An isoleucine on a helix of the target, a peroxiredoxin from Pseudomonadota, sits at the center of a largely hydrophobic site. A phenylalanine and several leucines lie near it, together with a few charged residues. All structures and effects described here come from computational prediction, and real binding may differ.

Target sequence: MQKTKNILVVATEDPLEAMRVAAGLTIFGHEVTFLFSLSVEVSEAFQKAAELLELAEVDKIYSLEPFEDCEVADARRVENLWIESDLALAI

Starting sequence of the 65-residue minibinder: SRIEMLRELYDYYINNDPEFRELVQGMRNGDEEARERLREIASKVFKEYGLPEPYVELFIIALSL

Here is the predicted structure of the unmutated complex.
């Protein structure tokens, strides 16, 4: 059994893939936090990726700027998310 | 829970089915035929266990990591 890690997934270049990876990581029992570093077009593809996050029960979702219903993370929050993570992935 | 059931199925097939493991390795190496075969297997298994179809994609993503 893998040890549970606190994993921060940051969407930088491929936000839809970042969402898919975050969802998949929860299956292994990790605590996943997701951060949108950019706004994403709310397309059908985005909605499908968001469904995966919902199915995987990823509920710690932040954004750097107002975006959808995400909680906005200021610079201090972002710093703490990074410091508290065991692993950070920029995708 | 459904996520817990996914984990149990993941562990079962990875540990007990050599052909399944070969398909997973193929998918991780970019074999799209292996990915589609895995999707077919998962869909049949999930139907049998009463897991909704959208969970199949989540399962395949976990296997690809």
């Amino acid at each position: 059994m893998q040890k549970t890690k606190n994993i921060l997934v940051v969407a930088t270049e491929d936000p839809l893939e970042a969402m898919r990876v975050a969802a998949g990581l929860t299956i292994f029992g990790h605590e996943v936090t997701f951060l949108f570093s950019l706004s994403v077009e709310v397309s059908e593809a985005f909605q499908k990726a968001a469904e995966l996050l919902e199915l995987a029960e990823v509920d710690k979702i932040y954004s750097l700027e107002p975006f959808e219903d995400c909680e906005v993370a200021d610079a201090r929050r972002v710093e703490n998310l990074w410091i508290e993570s065991d692993l950070a992935l920029a995708i | 829970s459904r996520i817990e059931m996914l984990r149990e199925l993941y562990d079962y097939y990875i540990n007990n089915d050599p052909e399944f493991r070969e398909l997973v390795q193929g998918m991780r190496n970019g074999d799209e035929e292996a990915r589609e075969r895995l999707r077919e297997i998962a869909s049949k298994v999930f139907k049998e266990y009463g897991l909704p179809e959208p969970y199949v994609e989540l399962f395949i993503i976990a296997l690809s990591l």

That isoleucine, target Ile27, is met by Ile3, Leu6 and Arg7 from helix 1 of the starting binder and by Leu58 and Ala62 from helix 4. The site also takes in neighbors between target Arg20 and Phe28, and a second helical stretch that includes Leu52, Leu55 and Ala56. Each variant is made from the best design so far and compared with it.

## Variant 1: A62S+L65A

Predicted affinity falls sharply with A62S+L65A, and the starting design is kept. Binder Ala62, on helix 4, rests against target Ile27, while the terminal Leu65 covers target Val21, Gly24, Leu25 and Phe28. The variant cannot be placed reliably on the target. A hydroxyl beside Ile27 and the loss of the leucine's broad nonpolar cover could both contribute.

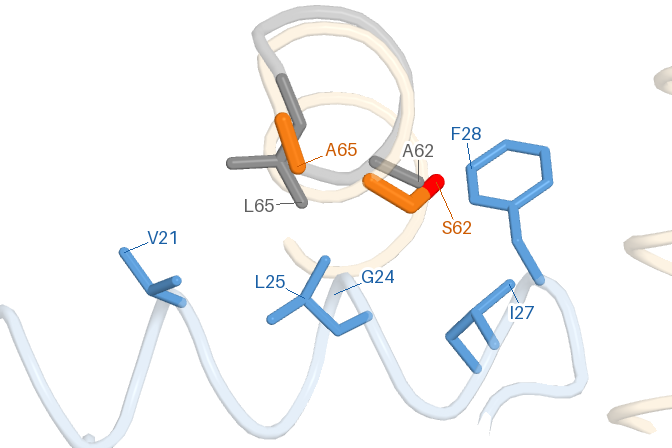
The A62S+L65A swaps, with old side chains in gray, new ones in orange, and target Val21, Gly24, Leu25, Ile27 and Phe28 in blue. These views use one predicted model apiece and draw its polar contacts as dashes; the discussion ignores those that don't recur across predictions.

## Variant 2: R7L+I61G

R7L+I61G is computed to be strongly unfavorable and is dropped. Binder Arg7, on helix 1, hydrogen-bonds to the backbone of target Thr26 and Ile27, and Ile61, on helix 4, lies against target Arg20 and Leu52. No dependable complex emerges after the swaps. A leucine side chain cannot donate those hydrogen bonds, and glycine tends to destabilize helices, so either may be responsible.

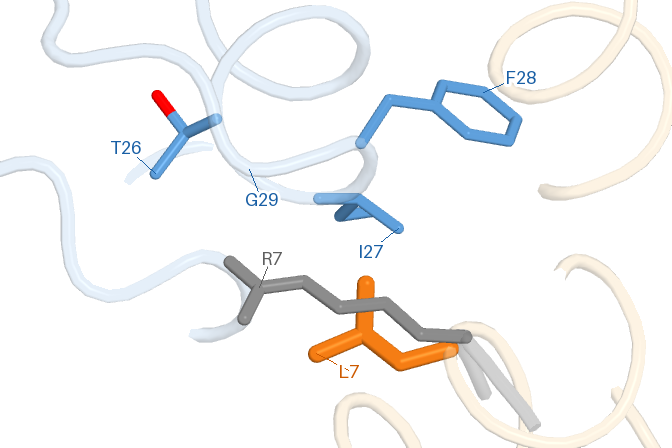
R7L beside target Thr26, Ile27, Phe28 and Gly29.

## Variant 3: I61F

The single swap I61F causes a large fall in predicted affinity and is not adopted. The isoleucine contacts target Arg20 and Leu52, whereas with phenylalanine the binder's position becomes uncertain. A rigid aromatic ring probably needs more room than this part of the interface offers.

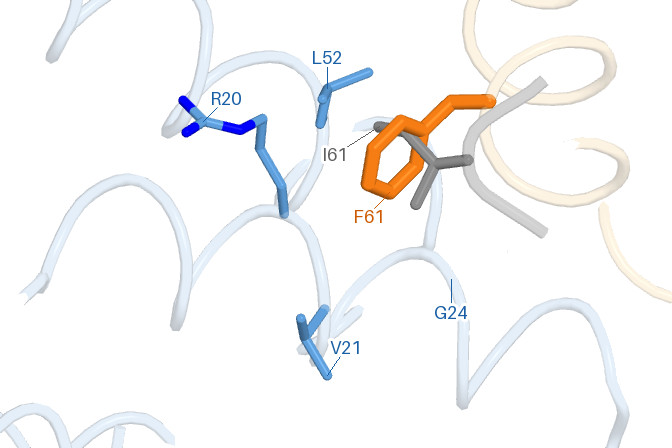
I61F with target Arg20, Val21, Gly24 and Leu52.

## Variant 4: A62Q

A62Q is computed to be unfavorable, so alanine stays. Its methyl group sits against target Ile27, and the glutamine variant gives no trustworthy arrangement for comparison. A longer side chain ending in an amide is likely a poor match for a close, nonpolar contact.

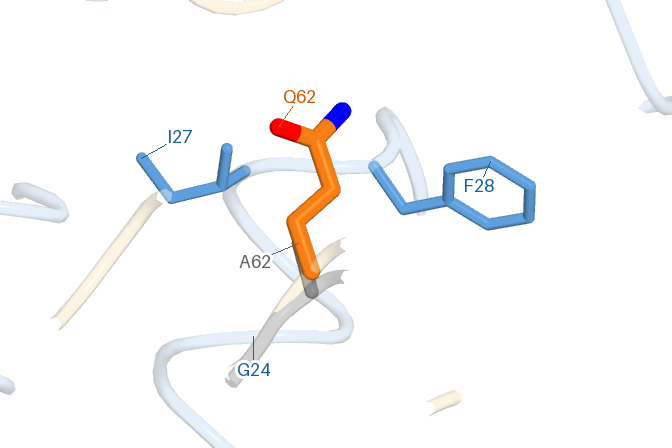
A62Q near target Gly24, Ile27 and Phe28.

## Variant 5: Y55R

With Y55R, predicted affinity falls steeply, and the starting design remains the best design so far. Binder Tyr55, on helix 4, leans on target Leu55, but where the arginine would lie is unresolved. The flat ring presumably covers the leucine better than a flexible, charged side chain can.

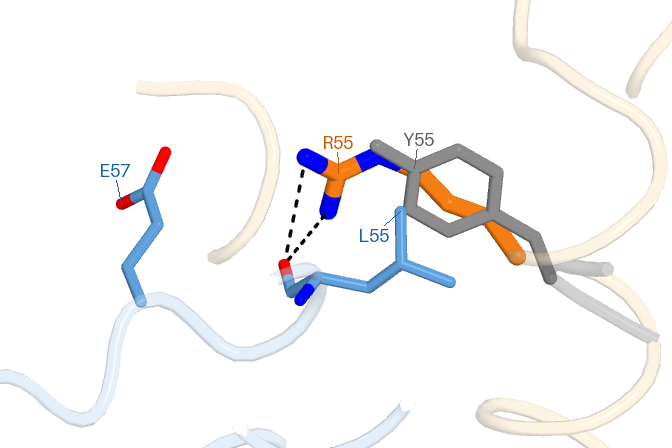
Binder swap Y55R with target Leu55 and Glu57.

## Variant 6: P54R

Predicted affinity rises with P54R, which is carried forward. Binder Pro54, on helix 4, only grazes target Glu51 and Leu55, while the arginine settles against Leu55. Its long aliphatic stem may reach nonpolar surface that the compact proline cannot. Unlike Y55R, this swap adds an arginine while leaving the tyrosine in place.

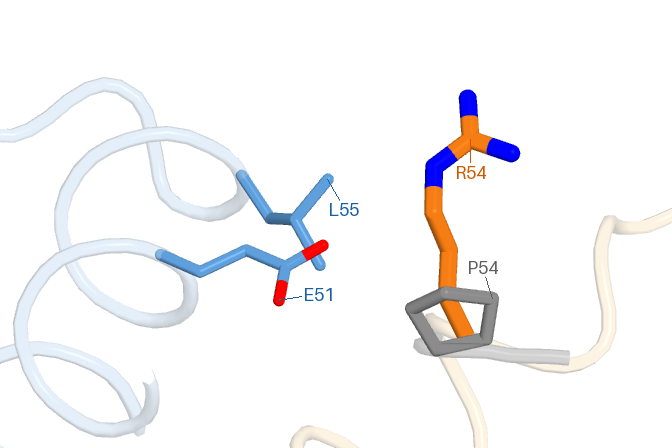
P54R alongside target Glu51 and Leu55.

## Variant 7: Y10A+E57Y+L58N

Y10A+E57Y+L58N is computed to be highly unfavorable and is discarded. In the best design so far, Tyr10 on binder helix 1 contacts target Phe28. On helix 4, binder Glu57 forms a salt bridge with target Arg20 and touches Leu52, while binder Leu58 nestles among target Ala23, Ile27 and Ala56. The variant has no well-defined binding mode. It removes an aromatic ring, gives up a charge pair and puts a polar group in a hydrophobic spot, and these costs cannot be separated.

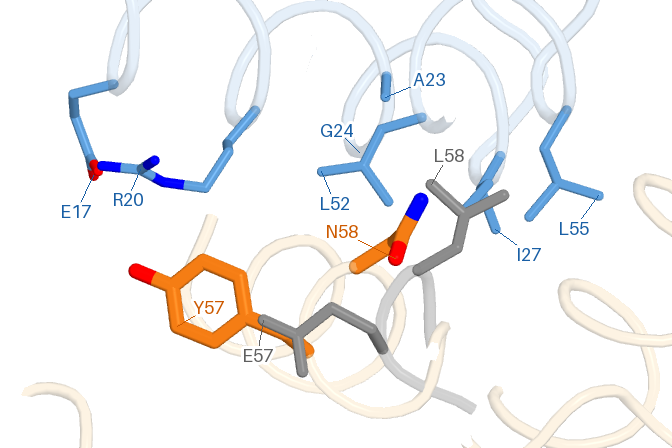
Binder swaps E57Y+L58N among target residues including Arg20, Ala23, Ile27 and Leu52.

## Variant 8: I3K

I3K is computed to be favorable and joins P54R in the best design so far. Binder Ile3, on helix 1, contacts target Ile27 and Ala56. Lysine preserves these contacts and adds a hydrogen bond to the Ala56 backbone and a salt bridge with target Glu57. It seems well suited to the rim of the site, where its methylene groups can cover nonpolar surface as its amine reaches polar partners.

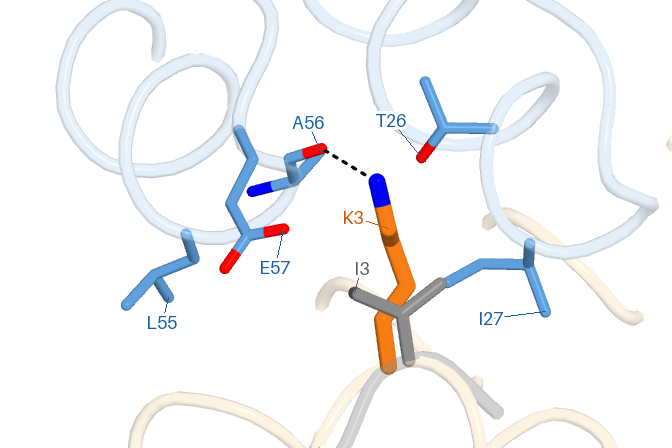
I3K with target Thr26, Ile27, Leu55, Ala56 and Glu57.

## Variant 9: L58V+I61V+A62I

A large fall in predicted affinity follows L58V+I61V+A62I, and none of the swaps is kept. Beforehand, binder Leu58 meets target Ala23, Ile27 and Ala56, Ile61 meets target Arg20 and Leu52, and Ala62 meets target Ile27 and Phe28. The new contacts cannot be assigned with confidence. All the replacements are hydrophobic, which suggests that shape matters: these β-branched residues shorten the reach at positions 58 and 61 and add bulk at 62.

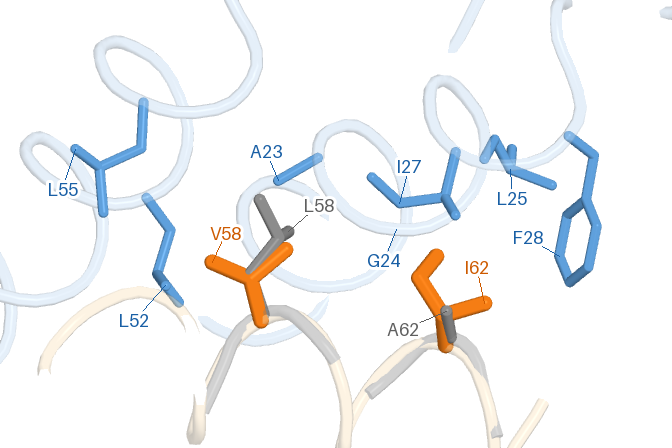
L58V+A62I, overlaid on the earlier design's pose, with target residues including Ala23, Gly24, Ile27 and Phe28.

## Variant 10: A62R

A62R is computed to be strongly unfavorable and is set aside. The alanine fits against target Ile27 and Phe28, and with arginine the binder no longer docks convincingly. Together with A62Q, this suggests that position 62 has little room for a long side chain and little to offer a polar one.

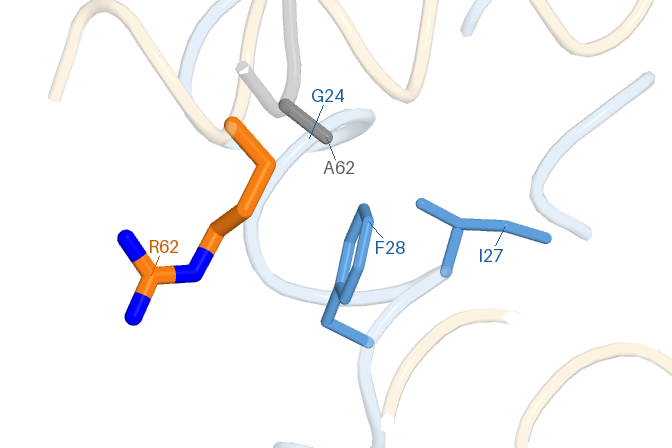
A62R next to target Gly24, Ile27 and Phe28.

## Variant 11: K47A+E53D+I61A

With K47A+E53D+I61A, predicted affinity rises, and all three swaps are retained. Binder positions 47, on helix 3, and 53, on helix 4, have no persistent contact with the target before or after. Ile61 lies against target Arg20 and Leu52, whereas Ala61 merely brushes Arg20 and Gly24, and binder Glu57 also loses its packing against target Leu52. These reduced contacts do not explain the gain. Alanine might stabilize the helices or ease crowding, but no single swap can be credited.

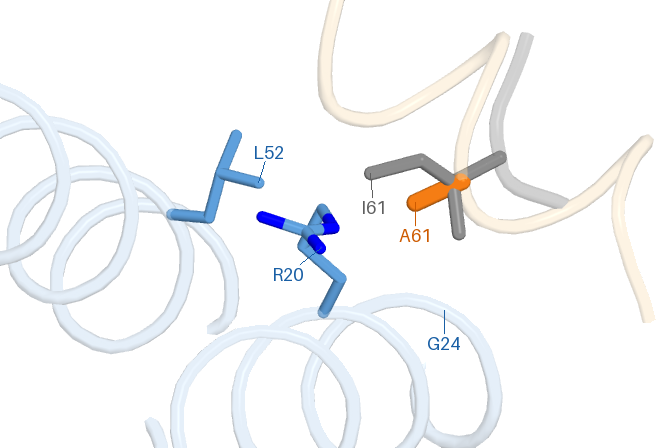
I61A with target Arg20, Gly24 and Leu52.

## Variant 12: Y55I+A61L

Predicted affinity falls markedly for Y55I+A61L, leaving the best design so far unchanged. Binder Tyr55 rests on target Leu55 and Ala61 skims target Arg20 and Gly24, but the variant's placement is unreliable. Losing the ring and adding bulk at position 61 echo Y55R and I61F, respectively, so either swap could account for the fall.

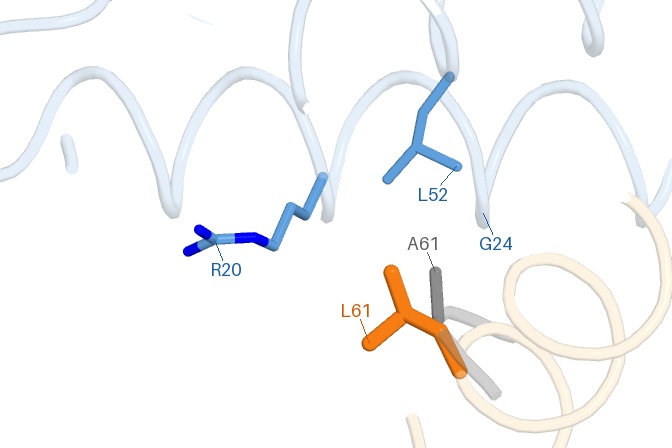
A61L near target Arg20, Gly24 and Leu52.

## Variant 13: I14M+S64A

I14M+S64A is computed to be favorable, and both swaps are carried forward. Neither binder position 14, on helix 1, nor 64, on helix 4, engages the target consistently in either form, so the contacts offer no explanation. An effect on the binder's own fold is possible, since alanine favors helices more than serine does and methionine adapts readily to its surroundings.

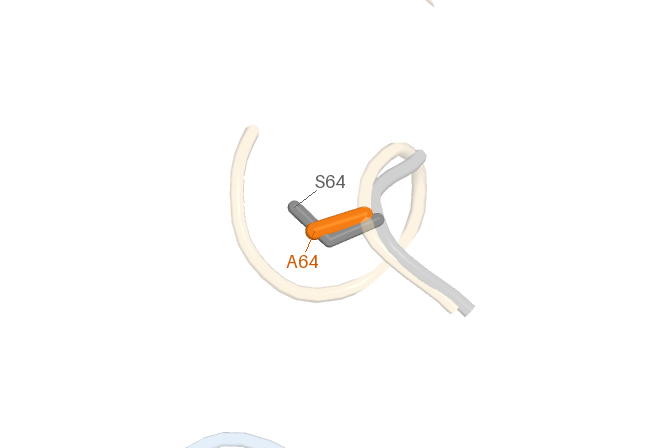
S64A, with no target residue close enough to be drawn.

## Variant 14: L58Y+L65A

For L58Y+L65A, predicted affinity falls a long way, and both leucines stay. Binder Leu58 sits among target Ala23, Ile27, Leu55 and Ala56, and Leu65 spans target Val21, Gly24, Leu25 and Phe28. The variant yields no credible complex. Tyrosine may be too large for the first spot and alanine too small for the second. L65A also appears in variant 1, but neither variant isolates it.

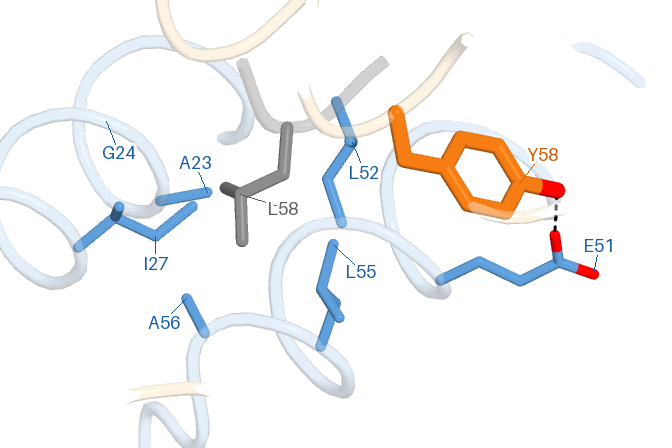
L58Y amid target residues including Ala23, Ile27, Leu55 and Ala56.

## Variant 15: E22S+E33A+L51I

E22S+E33A+L51I leaves predicted affinity essentially unchanged and is not adopted. These binder positions lie on helix 2, on helix 3 and in a loop, respectively, and none makes lasting contact with the target before or after. The neutral result is consistent with their lying outside the interface.

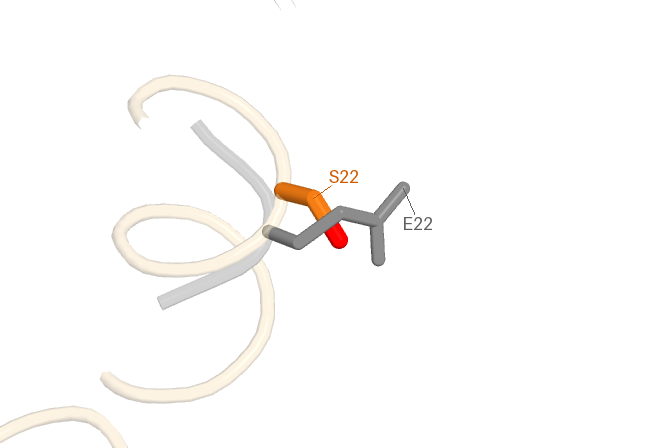
E22S, with no target residue near enough to appear.

## Variant 16: D31S

D31S is computed to be about neutral, and the aspartate is kept. Neither side chain at this binder loop position interacts steadily with the target, so the negative charge here appears to matter little.

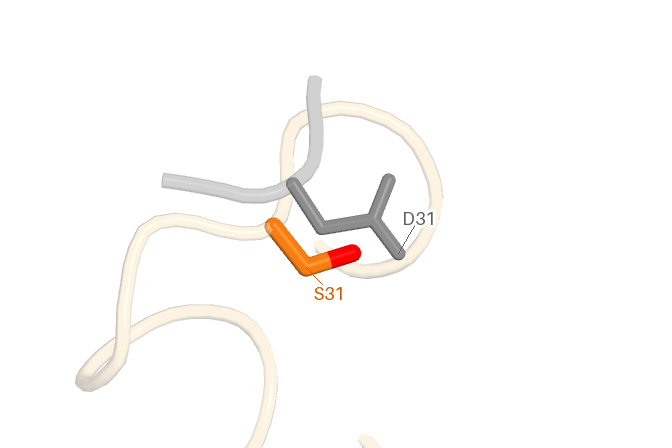
D31S, with no target residue within drawing range.

## Variant 17: R7L+Y55L+E57L

Predicted affinity falls with R7L+Y55L+E57L, and the swaps are dropped. In the best design so far, binder Arg7 lies across target Ile27 and Phe28, but leucine reaches only Phe28. Replacing binder Tyr55 reduces its contact with target Leu55 to a light touch, and binder position 57 only grazes target Leu52 with either side chain. Elsewhere, binder Lys3 loses its salt bridge with target Glu57, and binder Leu58 loses its packing against target Leu55. The swaps may together shift how the binder sits, so that added hydrophobicity brings a looser fit.

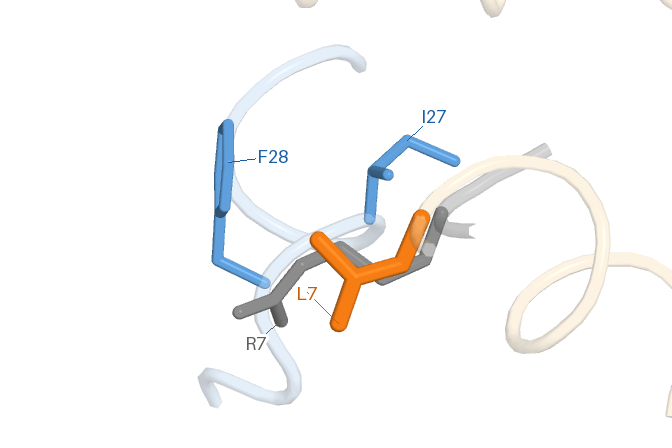
R7L beside target Ile27 and Phe28.

## What the predictions favor

The best design overall is variant 13, which carries I3K+I14M+K47A+E53D+P54R+I61A+S64A. It is computed to be far more favorable than the starting design, and its interface is predicted with confidence.

Final sequence: SRKEMLRELYDYYMNNDPEFRELVQGMRNGDEEARERLREIASKVFAEYGLPDRYVELFIAALAL

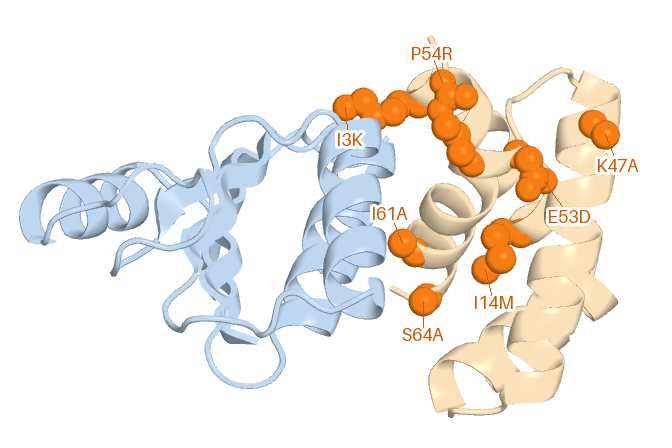
The whole final complex, with the target in pale blue, the binder in pale orange, and side chains that differ from the start as orange spheres.

The predictions favor a closely fitted nonpolar surface around target Ile27 and Phe28, supplied by binder helices 1 and 4 and the chain's end. Leu6 and Tyr10 cover these target residues from helix 1, helped by the long side chain of Arg7. Leu58 fills the space bordered by target Ala23, Ile27, Leu55 and Ala56, a small Ala62 allows close approach, and Leu65 covers the patch from target Val21 to Phe28. Support for Arg7, Tyr10, Leu58 and Leu65 comes from contacts and combined swaps, and for Leu6 from contacts alone.

At the rim, the predictions favor long side chains that combine a nonpolar stem with a charged tip: Lys3 reaches target Ala56 and Glu57, and Arg54 joins the aromatic Tyr55 against target Leu55. Alanine serves at binder position 61, although its own contribution is not isolated.

The predictions disfavor long polar side chains at binder position 62, phenylalanine at 61 and loss of the tyrosine at 55. Every variant that replaces Leu58 or Leu65 is also computed to be strongly unfavorable. Hydrophobic character alone appears insufficient at this site, where predicted affinity seems to depend on matching each side chain's size and shape to the space available.